Engineer: The target is a pentapeptide repeat-containing protein from Amphritea.

Target sequence: LNGAKLIEAKLIEAELNGANLIEAELNGADLIRAYCIEANLIEAKLNGAFFAGADLTRASLQYADLTKADFLDATIVGVKVHNAVIERNSSKEVTKELLRMKQEQEEQPTLF

Starting minibinder sequence: MTEEEVKEEVAEYVAEYAGDDPEEVAFFYRRVDYLLVYRPDLNKEEVLENVLQAIEEDYEEESQ

Folding the sequences together gives this model.
Amino acid sequence: LNGAKLIEAKLIEAELNGANLIEAELNGADLIRAYCIEANLIEAKLNGAFFAGADLTRASLQYADLTKADFLDATIVGVKVHNAVIERNSSKEVTKELLRMKQEQEEQPTLF
Amino acid sequence: MTEEEVKEEVAEYVAEYAGDDPEEVAFFYRRVDYLLVYRPDLNKEEVLENVLQAIEEDYEEESQ
Repeated sequence: LNGAKLIEAKLIEAELNGANLIEAELNGADLIRAYCIEANLIEAKLNGAFFAGADLTRASLQYADLTKADFLDATIVGVKVHNAVIERNSSKEVTKELLRMKQEQEEQPTLF
Repeated sequence: MTEEEVKEEVAEYVAEYAGDDPEEVAFFYRRVDYLLVYRPDLNKEEVLENVLQAIEEDYEEESQ
């Protein structure tokens, strides 16, 4: 699925564990409760994507555009987010943790 | 309070920040729909409060 065009795709509860979504175009995609464990979303375009309830455990989101993505109730344990764009996100508590992880990862880039 | 009333209030609140923008309204309707299905512990007023707060966080998220 590298570079896939999935703009506004309906992916509710989709099984995407380990999927190769590098540079995928997912702006506005509906990813409610999607299973994205260890998914590779490096450089994906995720503007306005809806991740409510999604499982992003150990997903790779480096360099992704997450502007306006909604992470309500999402699982973000072990997510790689260095160099991602994280702005205008509606889920303050999850977004604050993502930003903390981003800062930590950017201070120790050899681990990511 | 009904689901329709929740959505009407959400749309009105979005309009205060973004005017008549159906894509913005649809974005926040997704949150309403999520909460109604996956958070049955919340009554309609609590769903509305959650979404109105999300709207504020989206549009009022600024460093001061």

Analyst: All structures and binding effects here are computed, and none is measured.

Engineer: What does E57S/E61S do in the binder's third helix?

Analyst: It is expected to be a stronger binder and becomes the working design. E57 lay against target K92 and hydrogen-bonded to its backbone. S57 instead bonds to the backbone of target N89 and rests on S90, which binder A54 now also meets. Position 61 stays marginal. Shorter side chains may let the helix settle closer to this target loop, though neither edit is isolated.

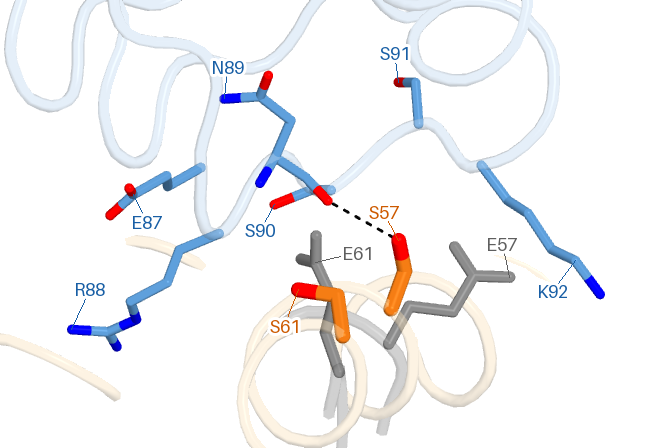
E57S/E61S beside target N89, S90 and K92, with old side chains gray, new ones orange and target residues blue. These views use one predicted model apiece and draw its polar contacts as dashes; only those that persist from model to model count as bonds in the text.

Engineer: What about R30Y/A54T, in helices 2 and 3?

Analyst: That is far less likely to bind, by the model, and no reliable complex emerges. In the working design, R30 lies against target F50 and A54 against target S90. Tyrosine replaces a flexible, charged chain with a ring, while threonine adds a branch close to the backbone. Either could spoil the fit.

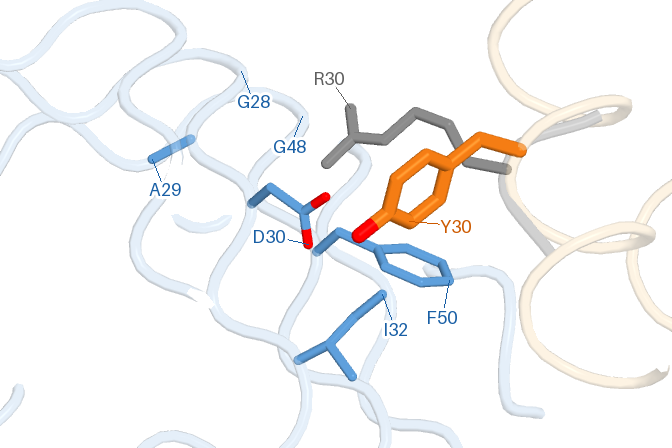
R30Y laid onto the earlier pose, near target G28, D30 and F50.

Engineer: And F27I/R30Y/Y34P/D58E?

Analyst: By the score it is far inferior, with no dependable placement. All of these positions contact the target: F27 at G48 and K68, R30 at F50, and D58 at K68 and R88. Binder Y34 covers target I32, F50, A52 and L72 and hydrogen-bonds to D73. Proline removes that ring and probably distorts helix 2, but the other edits may share the blame.

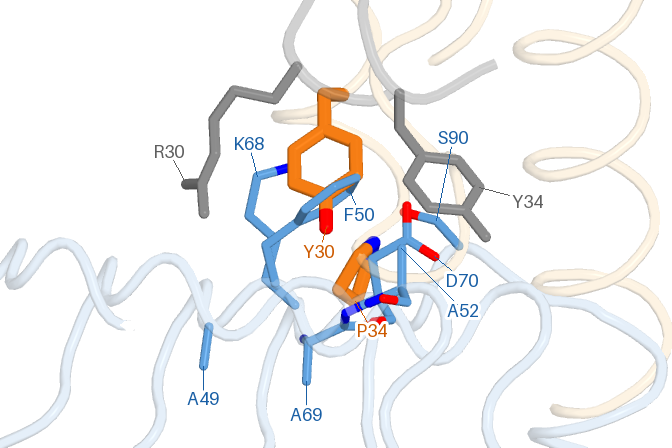
R30Y and Y34P laid onto the earlier pose, with target F50, A52 and D70.

Engineer: How does R30Q/D58E fare?

Analyst: It is expected to be a much weaker binder, and its position on the target is unresolved. Glutamine shortens and neutralizes the side chain over target F50. Glutamate keeps the charge that paired D58 with target K68 and R88, but carries it farther out. The effects of these modest-looking edits cannot be separated.

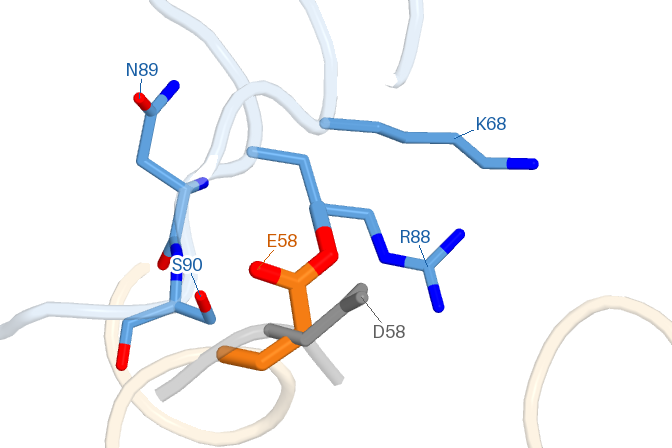
D58E beside target K68 and R88.

Engineer: What happens with E8A/F27Y/S57D/Y59F?

Analyst: It is about level by the score, so the working design stays. Y27 keeps contact with target K68 and adds hydrogen bonds to its backbone and to S90, while F59 settles against target R88. However, D57 trades the serine's contacts with target N89 and S90 for K92. Position 8, in helix 1, has no lasting contact. Gains and losses may cancel.

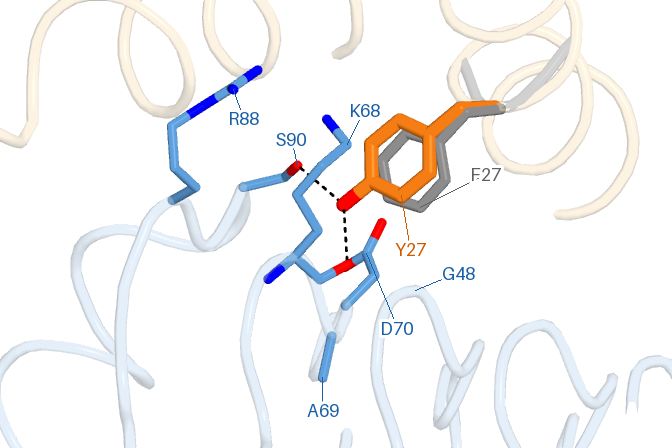
F27Y among target G48, K68 and S90.

Engineer: What about F27N/D58S, in helices 2 and 3?

Analyst: This variant is more likely to bind, by the model, and both edits carry forward. N27 gives up the ring's contacts with target G48 and K68. D58's salt bridges to target K68 and R88 also go, but S58 hydrogen-bonds with both the side chain and backbone of R88. Binder Y59 now leans on that arginine and bonds to it too. A close polar fit may outweigh the lost charge pairing, although N27 could contribute.

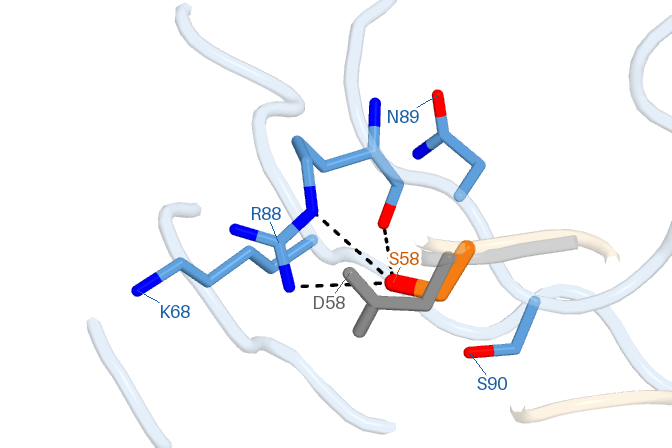
D58S with target K68, R88 and N89.

Engineer: Suppose the edits are R30V/Y38Q/S57W/S58Y.

Analyst: The result is far inferior by the score and has no trustworthy bound arrangement. In the working design, R30 reaches the backbone of target G28 and G48, pairs with D30 and lies on F50, a reach valine lacks. Binder Y38 covers target I32 and R33. The serines bond to the target loop at R88 and N89, where large rings may not fit.

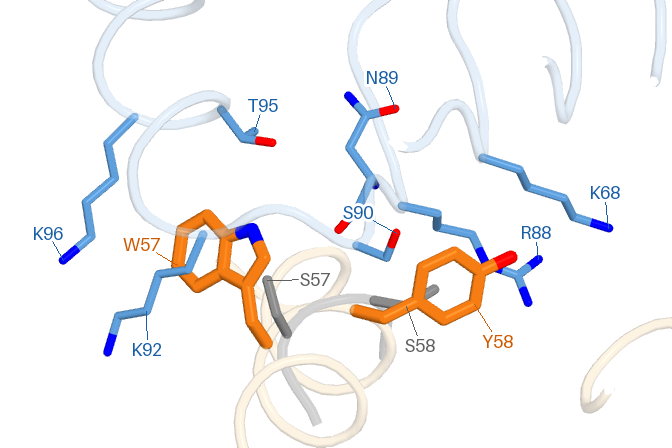
S57W and S58Y near target R88, N89, S90 and K92.

Engineer: What does E24W/L35F do in helix 2?

Analyst: A much weaker binder is expected. W24 lies against target K68, R88 and N89 but cannot make the glutamate's salt bridges to K68 and R88. F35 meets target L72, as leucine did. Binder D21 and N27 gain contacts, yet A54 and S57 let go of target S90, and S57 loses its bond to N89. The new contacts apparently do not repay those losses.

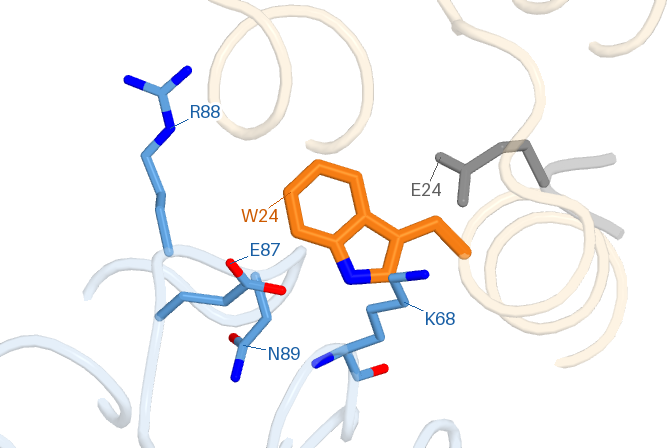
E24W near target K68, R88 and N89, with the old binder laid onto the new pose.

Engineer: And F28I/R30M/L35R/Y38E, all in helix 2?

Analyst: By the model, binding is far less likely, and no clear pose is found. Methionine cannot reproduce R30's polar bonds. Charges also replace L35, against target L72, and Y38, against target I32 and R33, which may disrupt nonpolar packing. F28 only grazed target S90, so its contacts say little about its role.

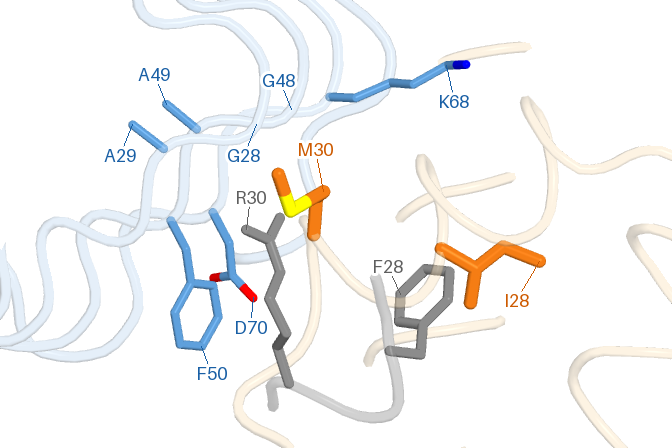
R30M and F28I laid onto the earlier pose, near target G28, G48 and F50.

Engineer: How about Y13R/E62A?

Analyst: It is about as likely to bind as the working design, by the model, and is not kept. Position 13, in helix 1, has no persistent target contact with either residue. E62, in helix 3, only brushed target R88, and alanine loses that touch. Little changes at the interface, which fits the outcome.

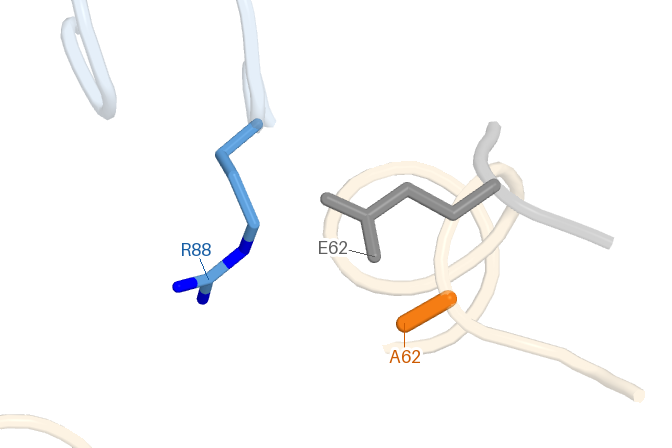
E62A beside target R88.

Engineer: What comes of L35Q/S58D?

Analyst: It is expected to be a far weaker binder. Q35 loses the leucine's hydrophobic contact with target L72. Aspartate at 58 does not recover its earlier salt bridges, and it drops the serine's hydrogen bonds to target R88, only skimming S90 and K92. Binder A54 and S57 lose contacts with that loop too, though R30 gains a bond to the backbone of target A29. Both helices lose contacts, so either edit could matter.

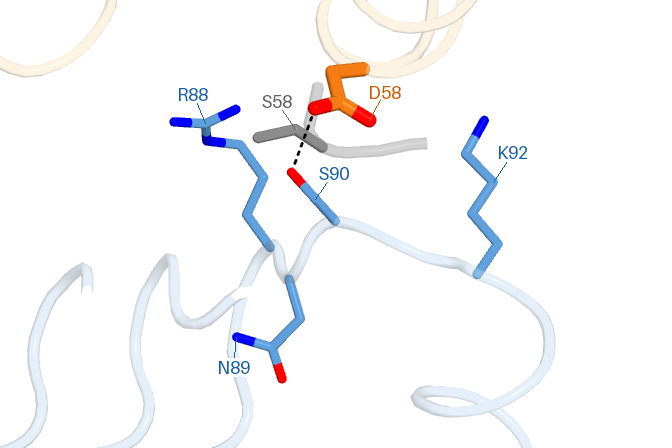
S58D near target R88, S90 and K92.

Engineer: And Y34I/E62M?

Analyst: That one is far inferior by the score, without a credible docked position. Isoleucine is hydrophobic, but lacks both the flat ring that covers the patch around target F50 and L72 and the hydroxyl that bonds to target D73. Since position 62 is peripheral and tolerated alanine, Y34I is the likelier cause, though it is not tested alone.

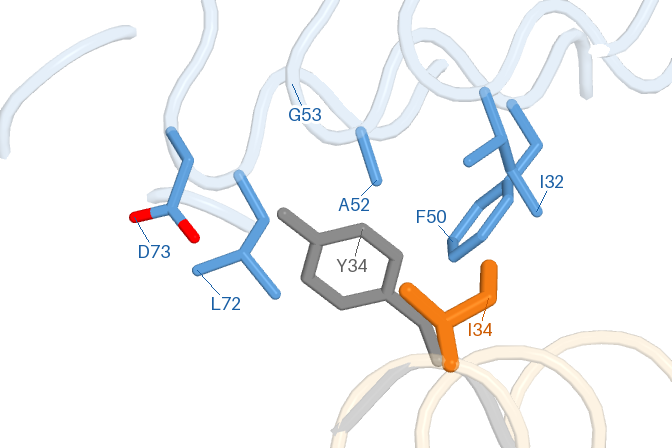
Y34I laid onto the earlier pose, among target I32, F50, L72 and D73.

Engineer: What about N27M/D41E/K44N/E62A?

Analyst: It is superior by the score and becomes the working design. Where asparagine had no stable contact, M27 rests against target K68, plausibly along the lysine's nonpolar stem. A62 now meets target R88, and binder R39 gains a salt bridge to target D73. Positions 41, in a loop, and 44, in helix 3, stay off the interface. No single edit can take the credit, and E62A already appeared in a neutral variant.

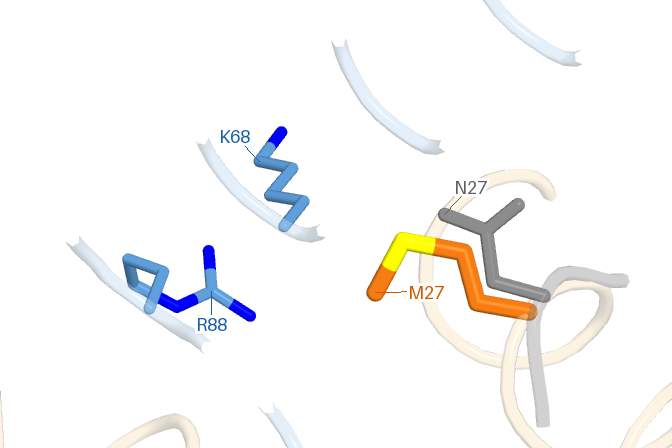
N27M with target K68 and R88.

Engineer: How does L35E/Y59I compare?

Analyst: It is much less likely to bind, by the model. E35 loses contact with target L72, much as glutamine did, suggesting that polar residues suit that spot poorly. I59 loses the tyrosine's packing and hydrogen bond with target R88, and the backbone of binder S58 releases that arginine too.

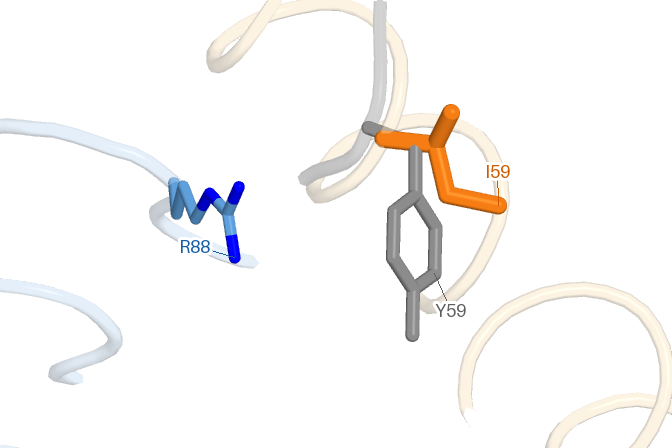
Y59I beside target R88.

Engineer: What is the prediction for Y34W/A54V?

Analyst: It is expected to be a much weaker binder, and it cannot be placed with confidence. Tryptophan keeps an aromatic surface, but is larger and lacks the hydroxyl that bonds to target D73. Valine adds bulk where A54 meets target S90. Either site may have little room to spare.

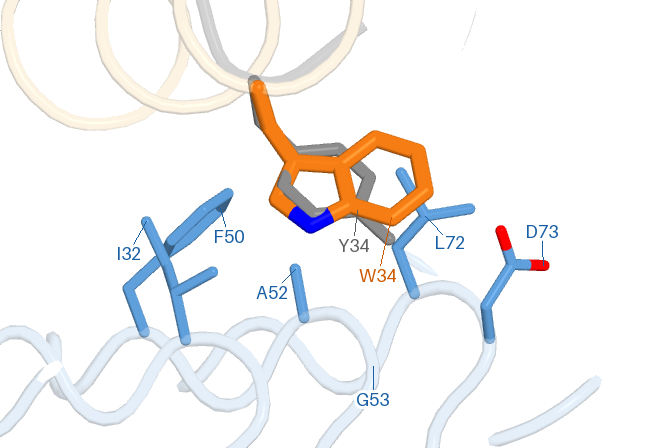
Y34W among target I32, F50, A52, L72 and D73.

Engineer: And R31P/L35F, in helix 2?

Analyst: By the score this is far inferior, and the binder shifts on the target. R31 lay across target F50 and L72, paired with D70 and bonded to the backbone of S90. Proline merely grazes F50 and may kink the helix. F35 still meets target L72. Binder Y38 and S61 find new contacts, but E24 loses its salt bridges and M27 leaves target K68.

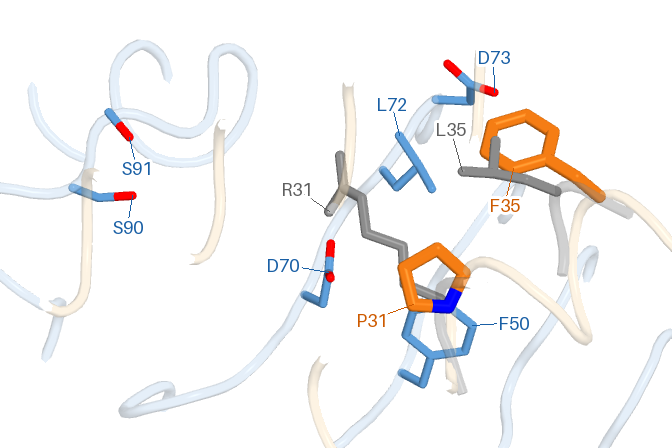
R31P/L35F near target F50, D70, L72 and S90.

Engineer: What does M27H/F28L/R39N/Y59W give?

Analyst: Binding is far less likely, by the model. H27 trades target K68 for contact with F50 and hydrogen bonds to D70 and S90, while L28 loses a faint touch on target S90. N39 gives up the salt bridge to target D73, and W59 leaves target R88. Binder E24 also loses its salt bridges, and R30 its bond to target G48. Local gains at 27 seem too small to offset such widespread losses.

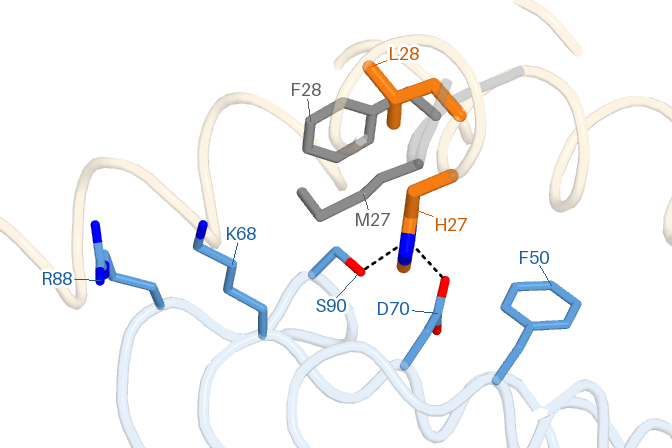
M27H and F28L with target F50, K68, D70 and S90.

Engineer: What about F28D/A54F?

Analyst: A far weaker binder is expected. F54 reaches target D70 as well as S90, but binder S57 loses target N89 and S90, and E24 loses target R88. The ring may prop helix 3 away from the loop. D28 loses only a slight touch on target S90, though replacing a hydrophobic residue with a charge could also unsettle the binder's fold.

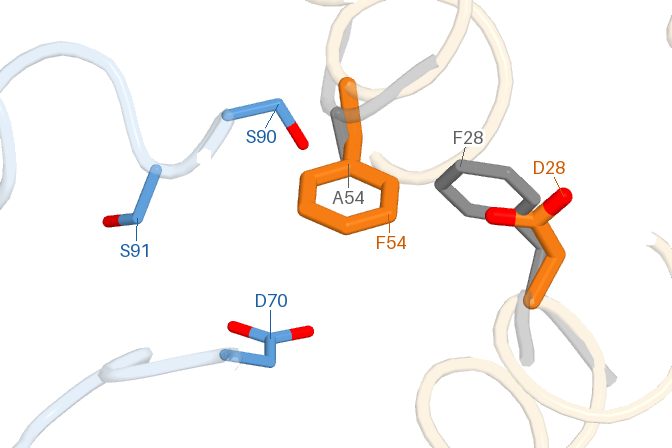
A54F and F28D near target D70, S90 and S91.

Engineer: Which design is best overall?

Analyst: It is the working design reached with N27M/D41E/K44N/E62A. Relative to the start it carries F27M/D41E/K44N/E57S/D58S/E61S/E62A, and it is expected to be a much stronger binder, with a confidently predicted interface.

Final sequence: MTEEEVKEEVAEYVAEYAGDDPEEVAMFYRRVDYLLVYRPELNNEEVLENVLQAIESSYESASQ

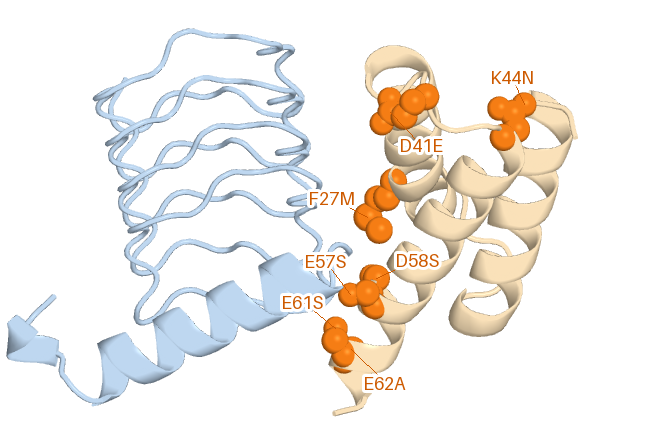
The final complex, with the target pale blue, the binder pale orange and side chains that differ from the start as orange spheres.

Engineer: What does this target want from a binder?

Analyst: The predictions favor a helix that covers the target's hydrophobic patch at I32, F50, A52 and L72 while pairing with nearby charges. On the binder, Y34 supplies a ring and a bond to target D73, L35 a nonpolar contact with target L72, and Y38 cover for target I32 and R33. Long arginines at 30 and 31 combine packing on target F50 with backbone hydrogen bonds. Salt bridges join E24 to target K68 and R88, R31 to target D70, and R39 to target D73. Position 27 appears more tolerant, with methionine resting on target K68.

Along the target loop from R88 to K92, the predictions favor small binder residues: alanine at 54 and hydrogen-bonding serines at 57 and 58, with Y59 and A62 against target R88. They disfavor prolines in helix 2, replacing R30 or Y34, polar residues at 35, bulk at 54, 57 or 58, and losing E24's charge. Because the edits all came in groups, these preferences for individual positions remain inferences.